Recognition of an Lrp/AsnC Family Regulator by a Minibinder

Target, a bacterial Lrp/AsnC family transcriptional regulator: MDDLDVTLIGLFAAEPRIGVLEASRRLGVARGTVQARLDKLVARGVITGWGPDLDPEALGYPVTAFLTLEIRQGSGHDSVAAHLARIAEVLEAFTITGAGDMWCRVVARSNTDLQRVIDLVLGDEGIVRSTTVIALARQVPYRVLPLARA

Starting binder, 67 residues: SRPPRSITVVYPRDEDDASRVLLFANDEEAPELVGEFPATEEGREEFRRAFSELLDELLAELRRRRA

Co-folded model of the target and the binder:
């Protein structure tokens, strides 16, 4: 990635609704150059999407919890992952090393609702244990932009 | 007793244990078994109440620390 690519990523991150024409004017480069660079970043998988950033709390999901899951020996992790993917409140999940087999981030509307979400997660017979901790305060929000400038 | 730091739910998924759920409250020292709940509609409802009480206790401790 060169300096123009980094500048374009920063510009479109800061002003997602800026058009290619206005971006080209601000950067002093041809409109076709801006479009070609953006297309290349998409094709390389550096830019994965153009959607708005969403806040779970503003969507009515202020509770965040982290679950560590143990999966029964002989069960497929892919089957459990497919199960988790069908649950809207499961925002991300990973197979991990250490004491558990998978880790996931979940959100809920309330304490009572969190129990419902955990029941949904544990609805797969391949999951034999879950341990729940609650997020207190988001100290660093998820973001990737600083990596583009490294 | 000390307030919980986390909550563990165990579904013992072998043939004998598939019919119940275990609920643990974990503090800094050790897990404590809070209850065993059969896989019946009544047992699931009892589990939900016990889990909600633990979660409320956990969140109340967090509020005390934030006050």

The site comprises a target helix, running through Asn111 to Leu122, and a strand from Val128 to Ile134, with loop residues such as Arg72 and Leu136 nearby. The binder's first strand pairs with the target strand through backbone hydrogen bonds, while its helix lies against the target's Asn111, Gln115, Ile118 and Ile134. All structures and outcomes here come from computation, not measurement. The starting binder serves as the current lead until a candidate surpasses it.

1. With Y11P, the complex is predicted to be more tightly bound. In the binder's loop, Tyr11 rests on the target's Leu122 and makes a backbone hydrogen bond to Val128. Proline, which has no amide hydrogen, lacks that bond but presses against both residues. Its ring may stiffen the loop usefully, although the mixed gains and losses elsewhere leave the cause uncertain. This candidate becomes the current lead.

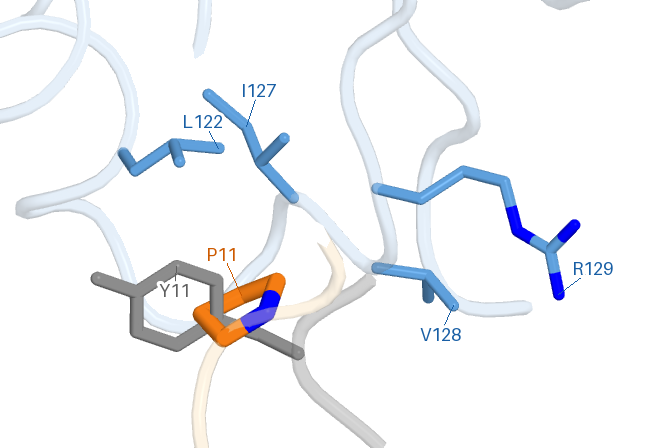
Y11P near target Leu122 and Val128, with the old side chain gray, the new one orange and target residues blue. Dashes in these pictures mark polar contacts in a single prediction; only those that persist from model to model count as bonds in the text.

2. Relative to the current lead, I7K with V9R is predicted to strongly disfavor complex formation. Binder Ile7 and Val9 pair with the backbone of target Thr132 and Ser130, and Val9 also touches Leu122. The candidate has no reliable placement. Long, charged side chains plausibly suit this nonpolar seam poorly, but neither edit can be singled out.

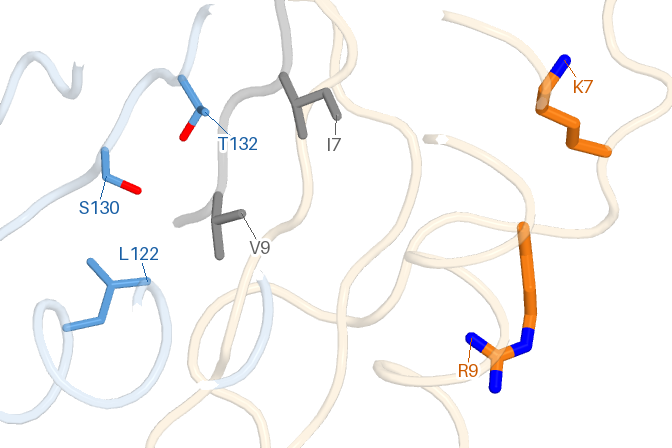
I7K and V9R, laid onto the earlier design's pose, near target Leu122, Ser130 and Thr132.

3. The N26Q variant is predicted to bind less favorably than the current lead. Asn26, on the binder's second strand, only grazes target Thr131, yet lengthening it leaves the binding arrangement uncertain. So faint a contact does not explain the loss.

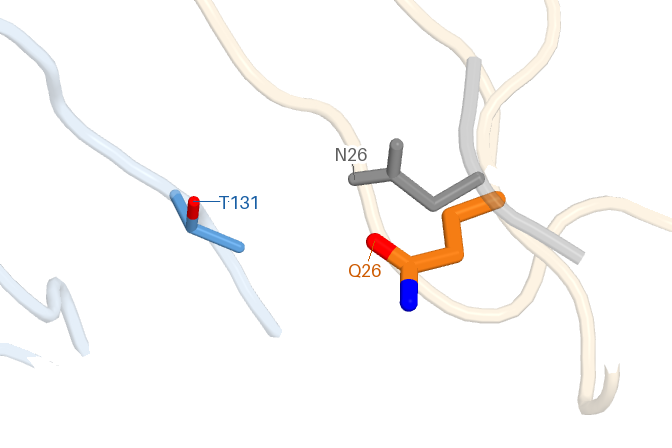
N26Q beside target Thr131.

4. The binder bearing S52Q is predicted to outperform the current lead. Ser52, on the binder's helix, has no lasting contact with the target. The longer glutamine hydrogen-bonds to the target's Asn111 backbone and to Gln115, so reach and a polar tip probably account for the gain. The edit is kept.

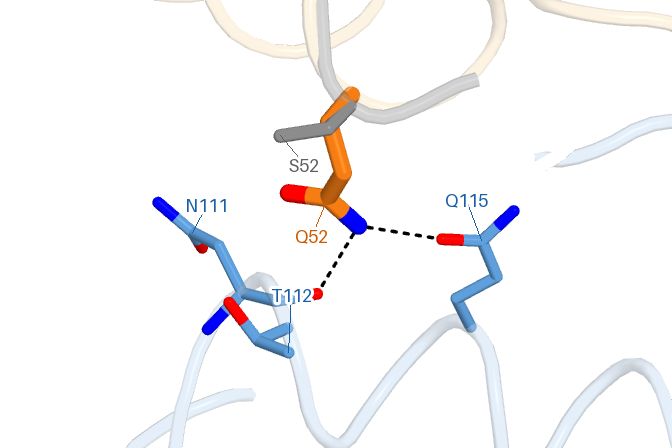
S52Q with target Asn111, Thr112 and Gln115.

5. With P11L, the modelled complex seems about as tightly bound. Leucine retains proline's contacts with target Leu122 and Val128, adds Ile127 and restores the backbone bond to Val128. Meanwhile, binder Gln52 loses its bond to target Gln115, so gains and losses may cancel. Pro11 stays.

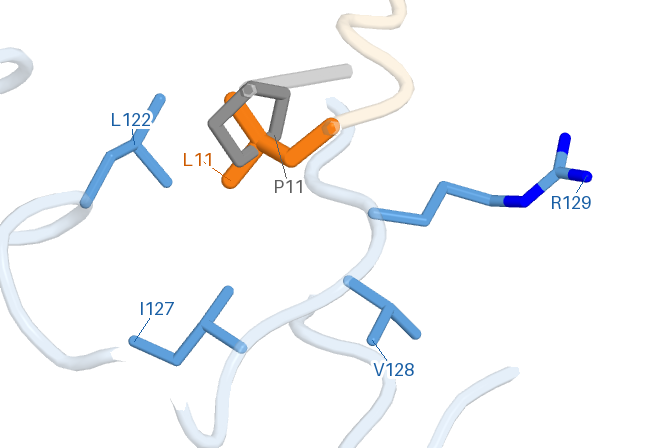
P11L among target Leu122, Ile127, Val128 and Arg129.

6. Relative to the current lead, S6Y with P11Y is expected to disfavor complex formation sharply. Binder Ser6 lightly brushes target Thr131 to Val133, and Pro11 meets Leu122 and Val128; the candidate cannot be placed with confidence. Because the starting binder accommodates Tyr11, crowding at position 6 is the likelier cause, though that edit is not tested alone.

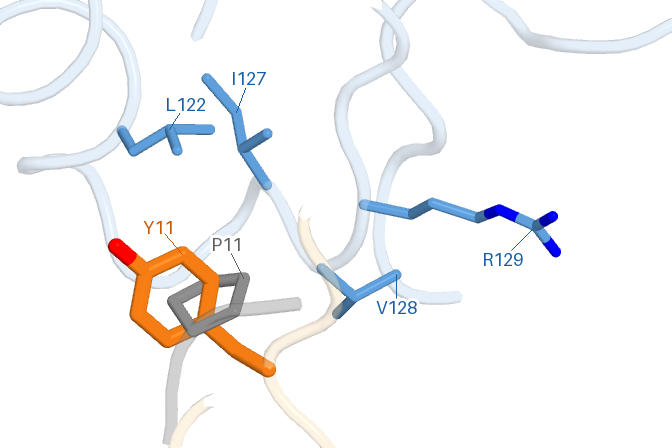
P11Y near target Leu122 and Val128.

7. The variant with V9I and R13Y is computed to bind about as favorably as the current lead. Binder Ile9 reproduces valine's contact with target Leu122 and its backbone bond to Ser130. In the binder's loop, Tyr13 lies against target Arg72, where Arg13 brings like charges together. Removing that apparent repulsion yields no net advantage in this pairing, and neither edit is kept.

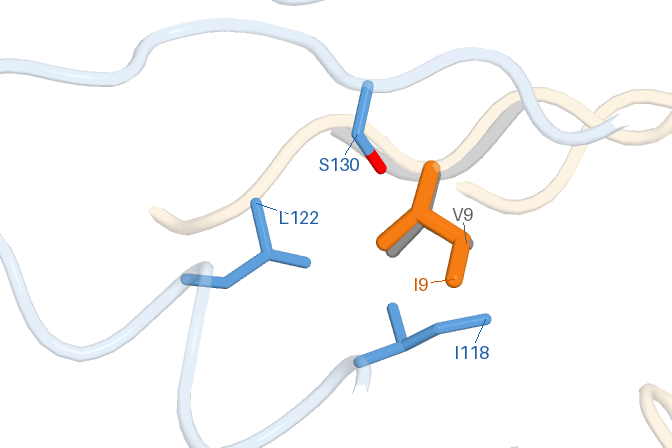
V9I with target Ile118, Leu122 and Ser130.

8. The binder bearing F51L and Q52R is predicted to perform like the current lead. Leucine takes over phenylalanine's contacts with target Gln115 and Ile118. Arg52 gives up glutamine's hydrogen bonds and leans on target Thr112. Compensation may come from a salt bridge between binder Arg48 and target Asp119, and from extra packing by binder Leu55. The current lead stands.

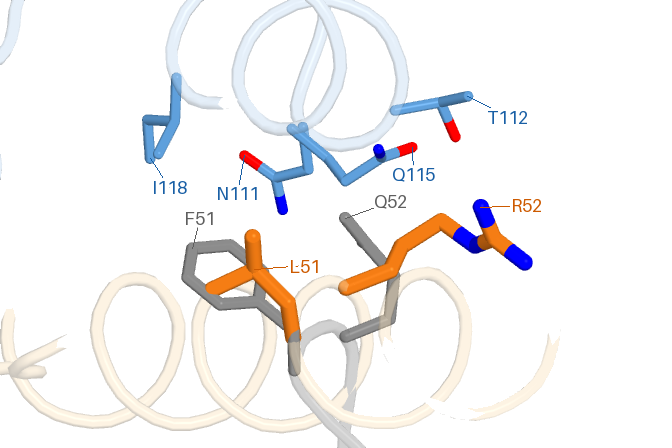
F51L and Q52R with target Asn111, Thr112, Gln115 and Ile118.

9. With I7S, the complex is predicted to be far more loosely bound, and no dependable arrangement emerges. Binder Ile7 bonds to target Thr132 through its backbone, which serine could also do in principle. The side chain evidently matters, perhaps because branched, nonpolar isoleucine favors strand geometry and supports the binder's fold.

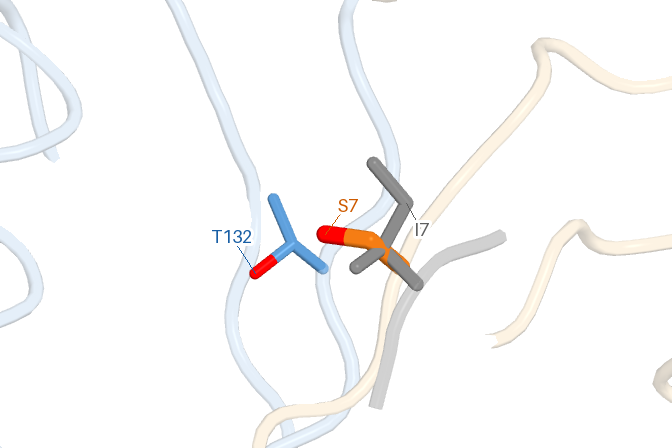
I7S beside target Thr132.

10. Relative to the current lead, Q52Y is predicted to disfavor complex formation. Tyrosine rests on target Thr112 and forfeits glutamine's bonds to Asn111 and Gln115. New packing by binder Phe47 and Leu58 apparently fails to offset this. Arg52 loses the same bonds without a net penalty in candidate 8, but there a second edit and a salt bridge accompany it.

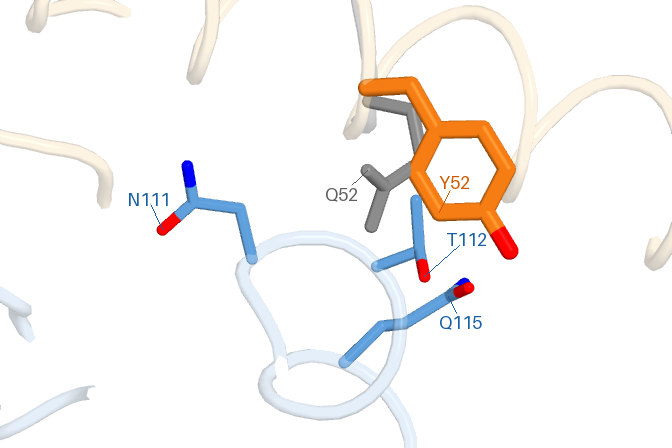
Q52Y with target Asn111, Thr112 and Gln115.

11. The variant with T8S, V9I, R13Y and P31E is predicted to bind more favorably than the current lead. Binder Ser8 keeps threonine's hydrogen bond to target Thr131 but no longer packs against Arg129. Glu31, on the binder's third strand, forms a salt bridge with that arginine, where proline has no persistent contact. Ile9 and Tyr13 behave as in candidate 7, whose neutral result points toward the edits at 8 and 31. The salt bridge is an attractive explanation, but it is not isolated. All four edits carry forward.

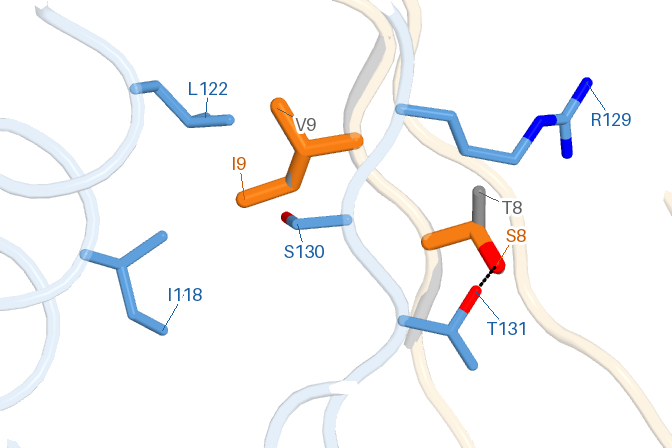
T8S and V9I with target Leu122, Arg129, Ser130 and Thr131.

12. The binder bearing I9Y and Y13S is expected to underperform the current lead. Tyr9 preserves the strand pairing and the contact with target Leu122, adding Ile118 and a hydrogen bond to Asp119. However, Ser13 abandons target Arg72, binder Asp14 comes near the like-charged target Glu125, and binder Gln52 loses its bond to Gln115. These costs may outweigh the additions, though the two edits' shares are unknown.

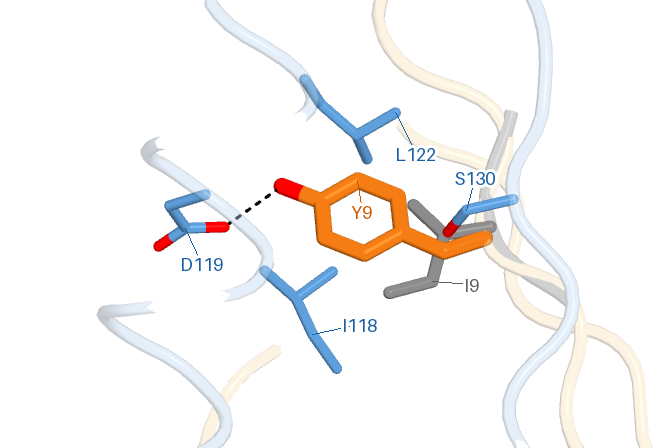
I9Y with target Ile118, Asp119, Leu122 and Ser130.

13. With R5Y, S8Y, L62F and R66L, the modelled complex is much more loosely bound. In the current lead, Ser8 bonds to target Thr131 and Leu62 contacts Leu136, while Arg5 skims Val133 and Arg66 skims Leu136 and Ala137. The candidate finds no convincing position on the target. Aromatic bulk along the paired strand may be responsible, but any of the four edits could contribute.

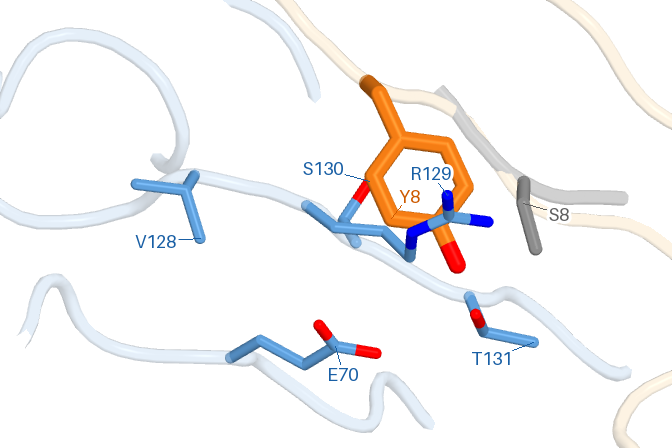
S8Y, laid onto the earlier design's pose, near target Arg129, Ser130 and Thr131.

14. Relative to the current lead, L59I with R66M is predicted to favor complex formation. On the binder's helix, Ile59 maintains leucine's contact with target Ile134, and Met66 settles against Leu136, which arginine scarcely reaches. A flexible, nonpolar side chain should suit that patch, although the credit cannot be divided. Both edits are kept.

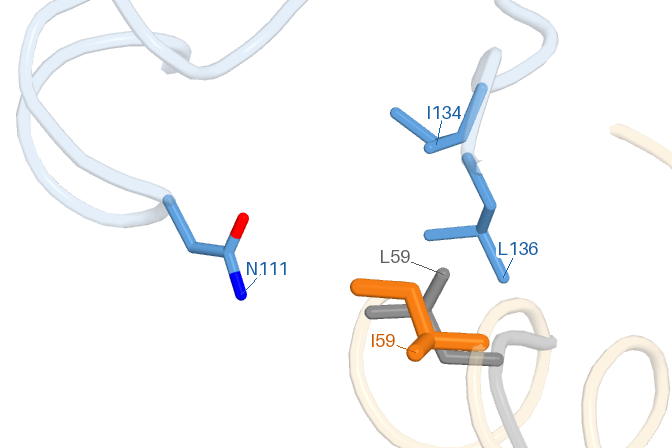
L59I with target Asn111, Ile134 and Leu136.

15. The variant with F47Y and L62G is computed to bind more favorably than the current lead. Binder Phe47 only brushes target Gln115, whereas tyrosine's hydroxyl allows a hydrogen bond to Asp119. Gly62 surrenders most of leucine's contact with target Leu136. The new bond plausibly outweighs that loss, but the edits are seen only together. This candidate becomes the current lead.

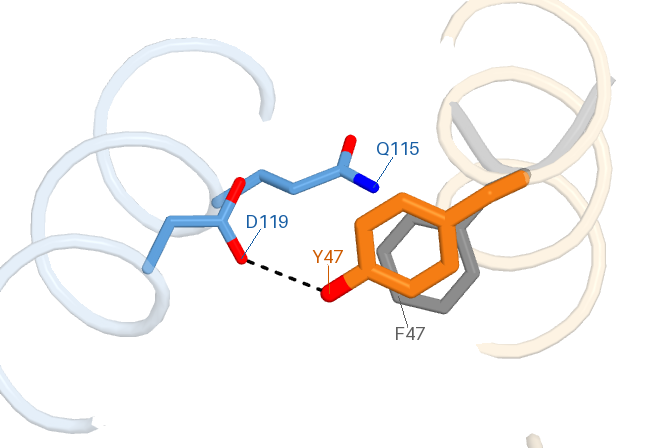
F47Y with target Gln115 and Asp119.

16. The binder bearing A39M and E42A is predicted to perform like the current lead. Position 39 lies in a binder loop and 42 in its helix. Neither engages the target steadily before or after, which fits the unchanged result. The edits are not kept.

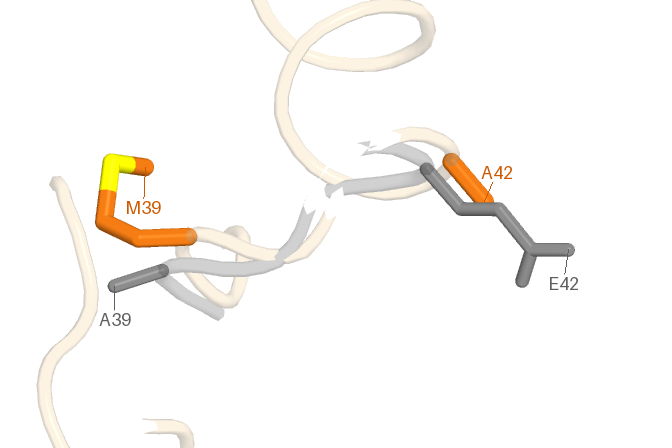
A39M and E42A, with no target residue close enough to be drawn.

The best design overall is candidate 15: SRPPRSISIVPPYDEDDASRVLLFANDEEAEELVGEFPATEEGREEYRRAFQELLDELIAEGRRRMA

It carries T8S, V9I, Y11P, R13Y, P31E, F47Y, S52Q, L59I, L62G and R66M. Its interface is modelled with confidence, and it is predicted to bind far better than the starting binder.

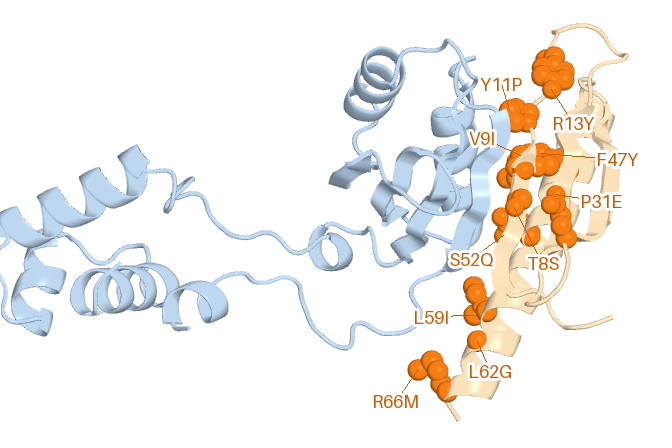
The whole final complex, with the target pale blue, the binder pale orange and side chains that differ from the start as orange spheres.

The predictions favor a binder strand paired with target Ser130 and Thr132, with isoleucine at binder position 7, a small hydroxyl side chain at 8, and valine or isoleucine at 9. Proline or leucine at 11 suits target Leu122 and Val128. Along the binder's helix, they favor nonpolar side chains at 51, 55, 59 and 66, facing target Ile118, Ile134 and Leu136, and glutamine at 52 for Asn111 and Gln115. Glu31 opposite target Arg129 and Tyr47 opposite Asp119 are promising, though supported only in combination with other edits.

The predictions disfavor serine at binder position 7, glutamine at 26 and tyrosine at 52. Less certainly, they warn against positive charges at 7 and 9 and aromatic bulk at 5, 6 and 8, where the binder's strand meets the target's.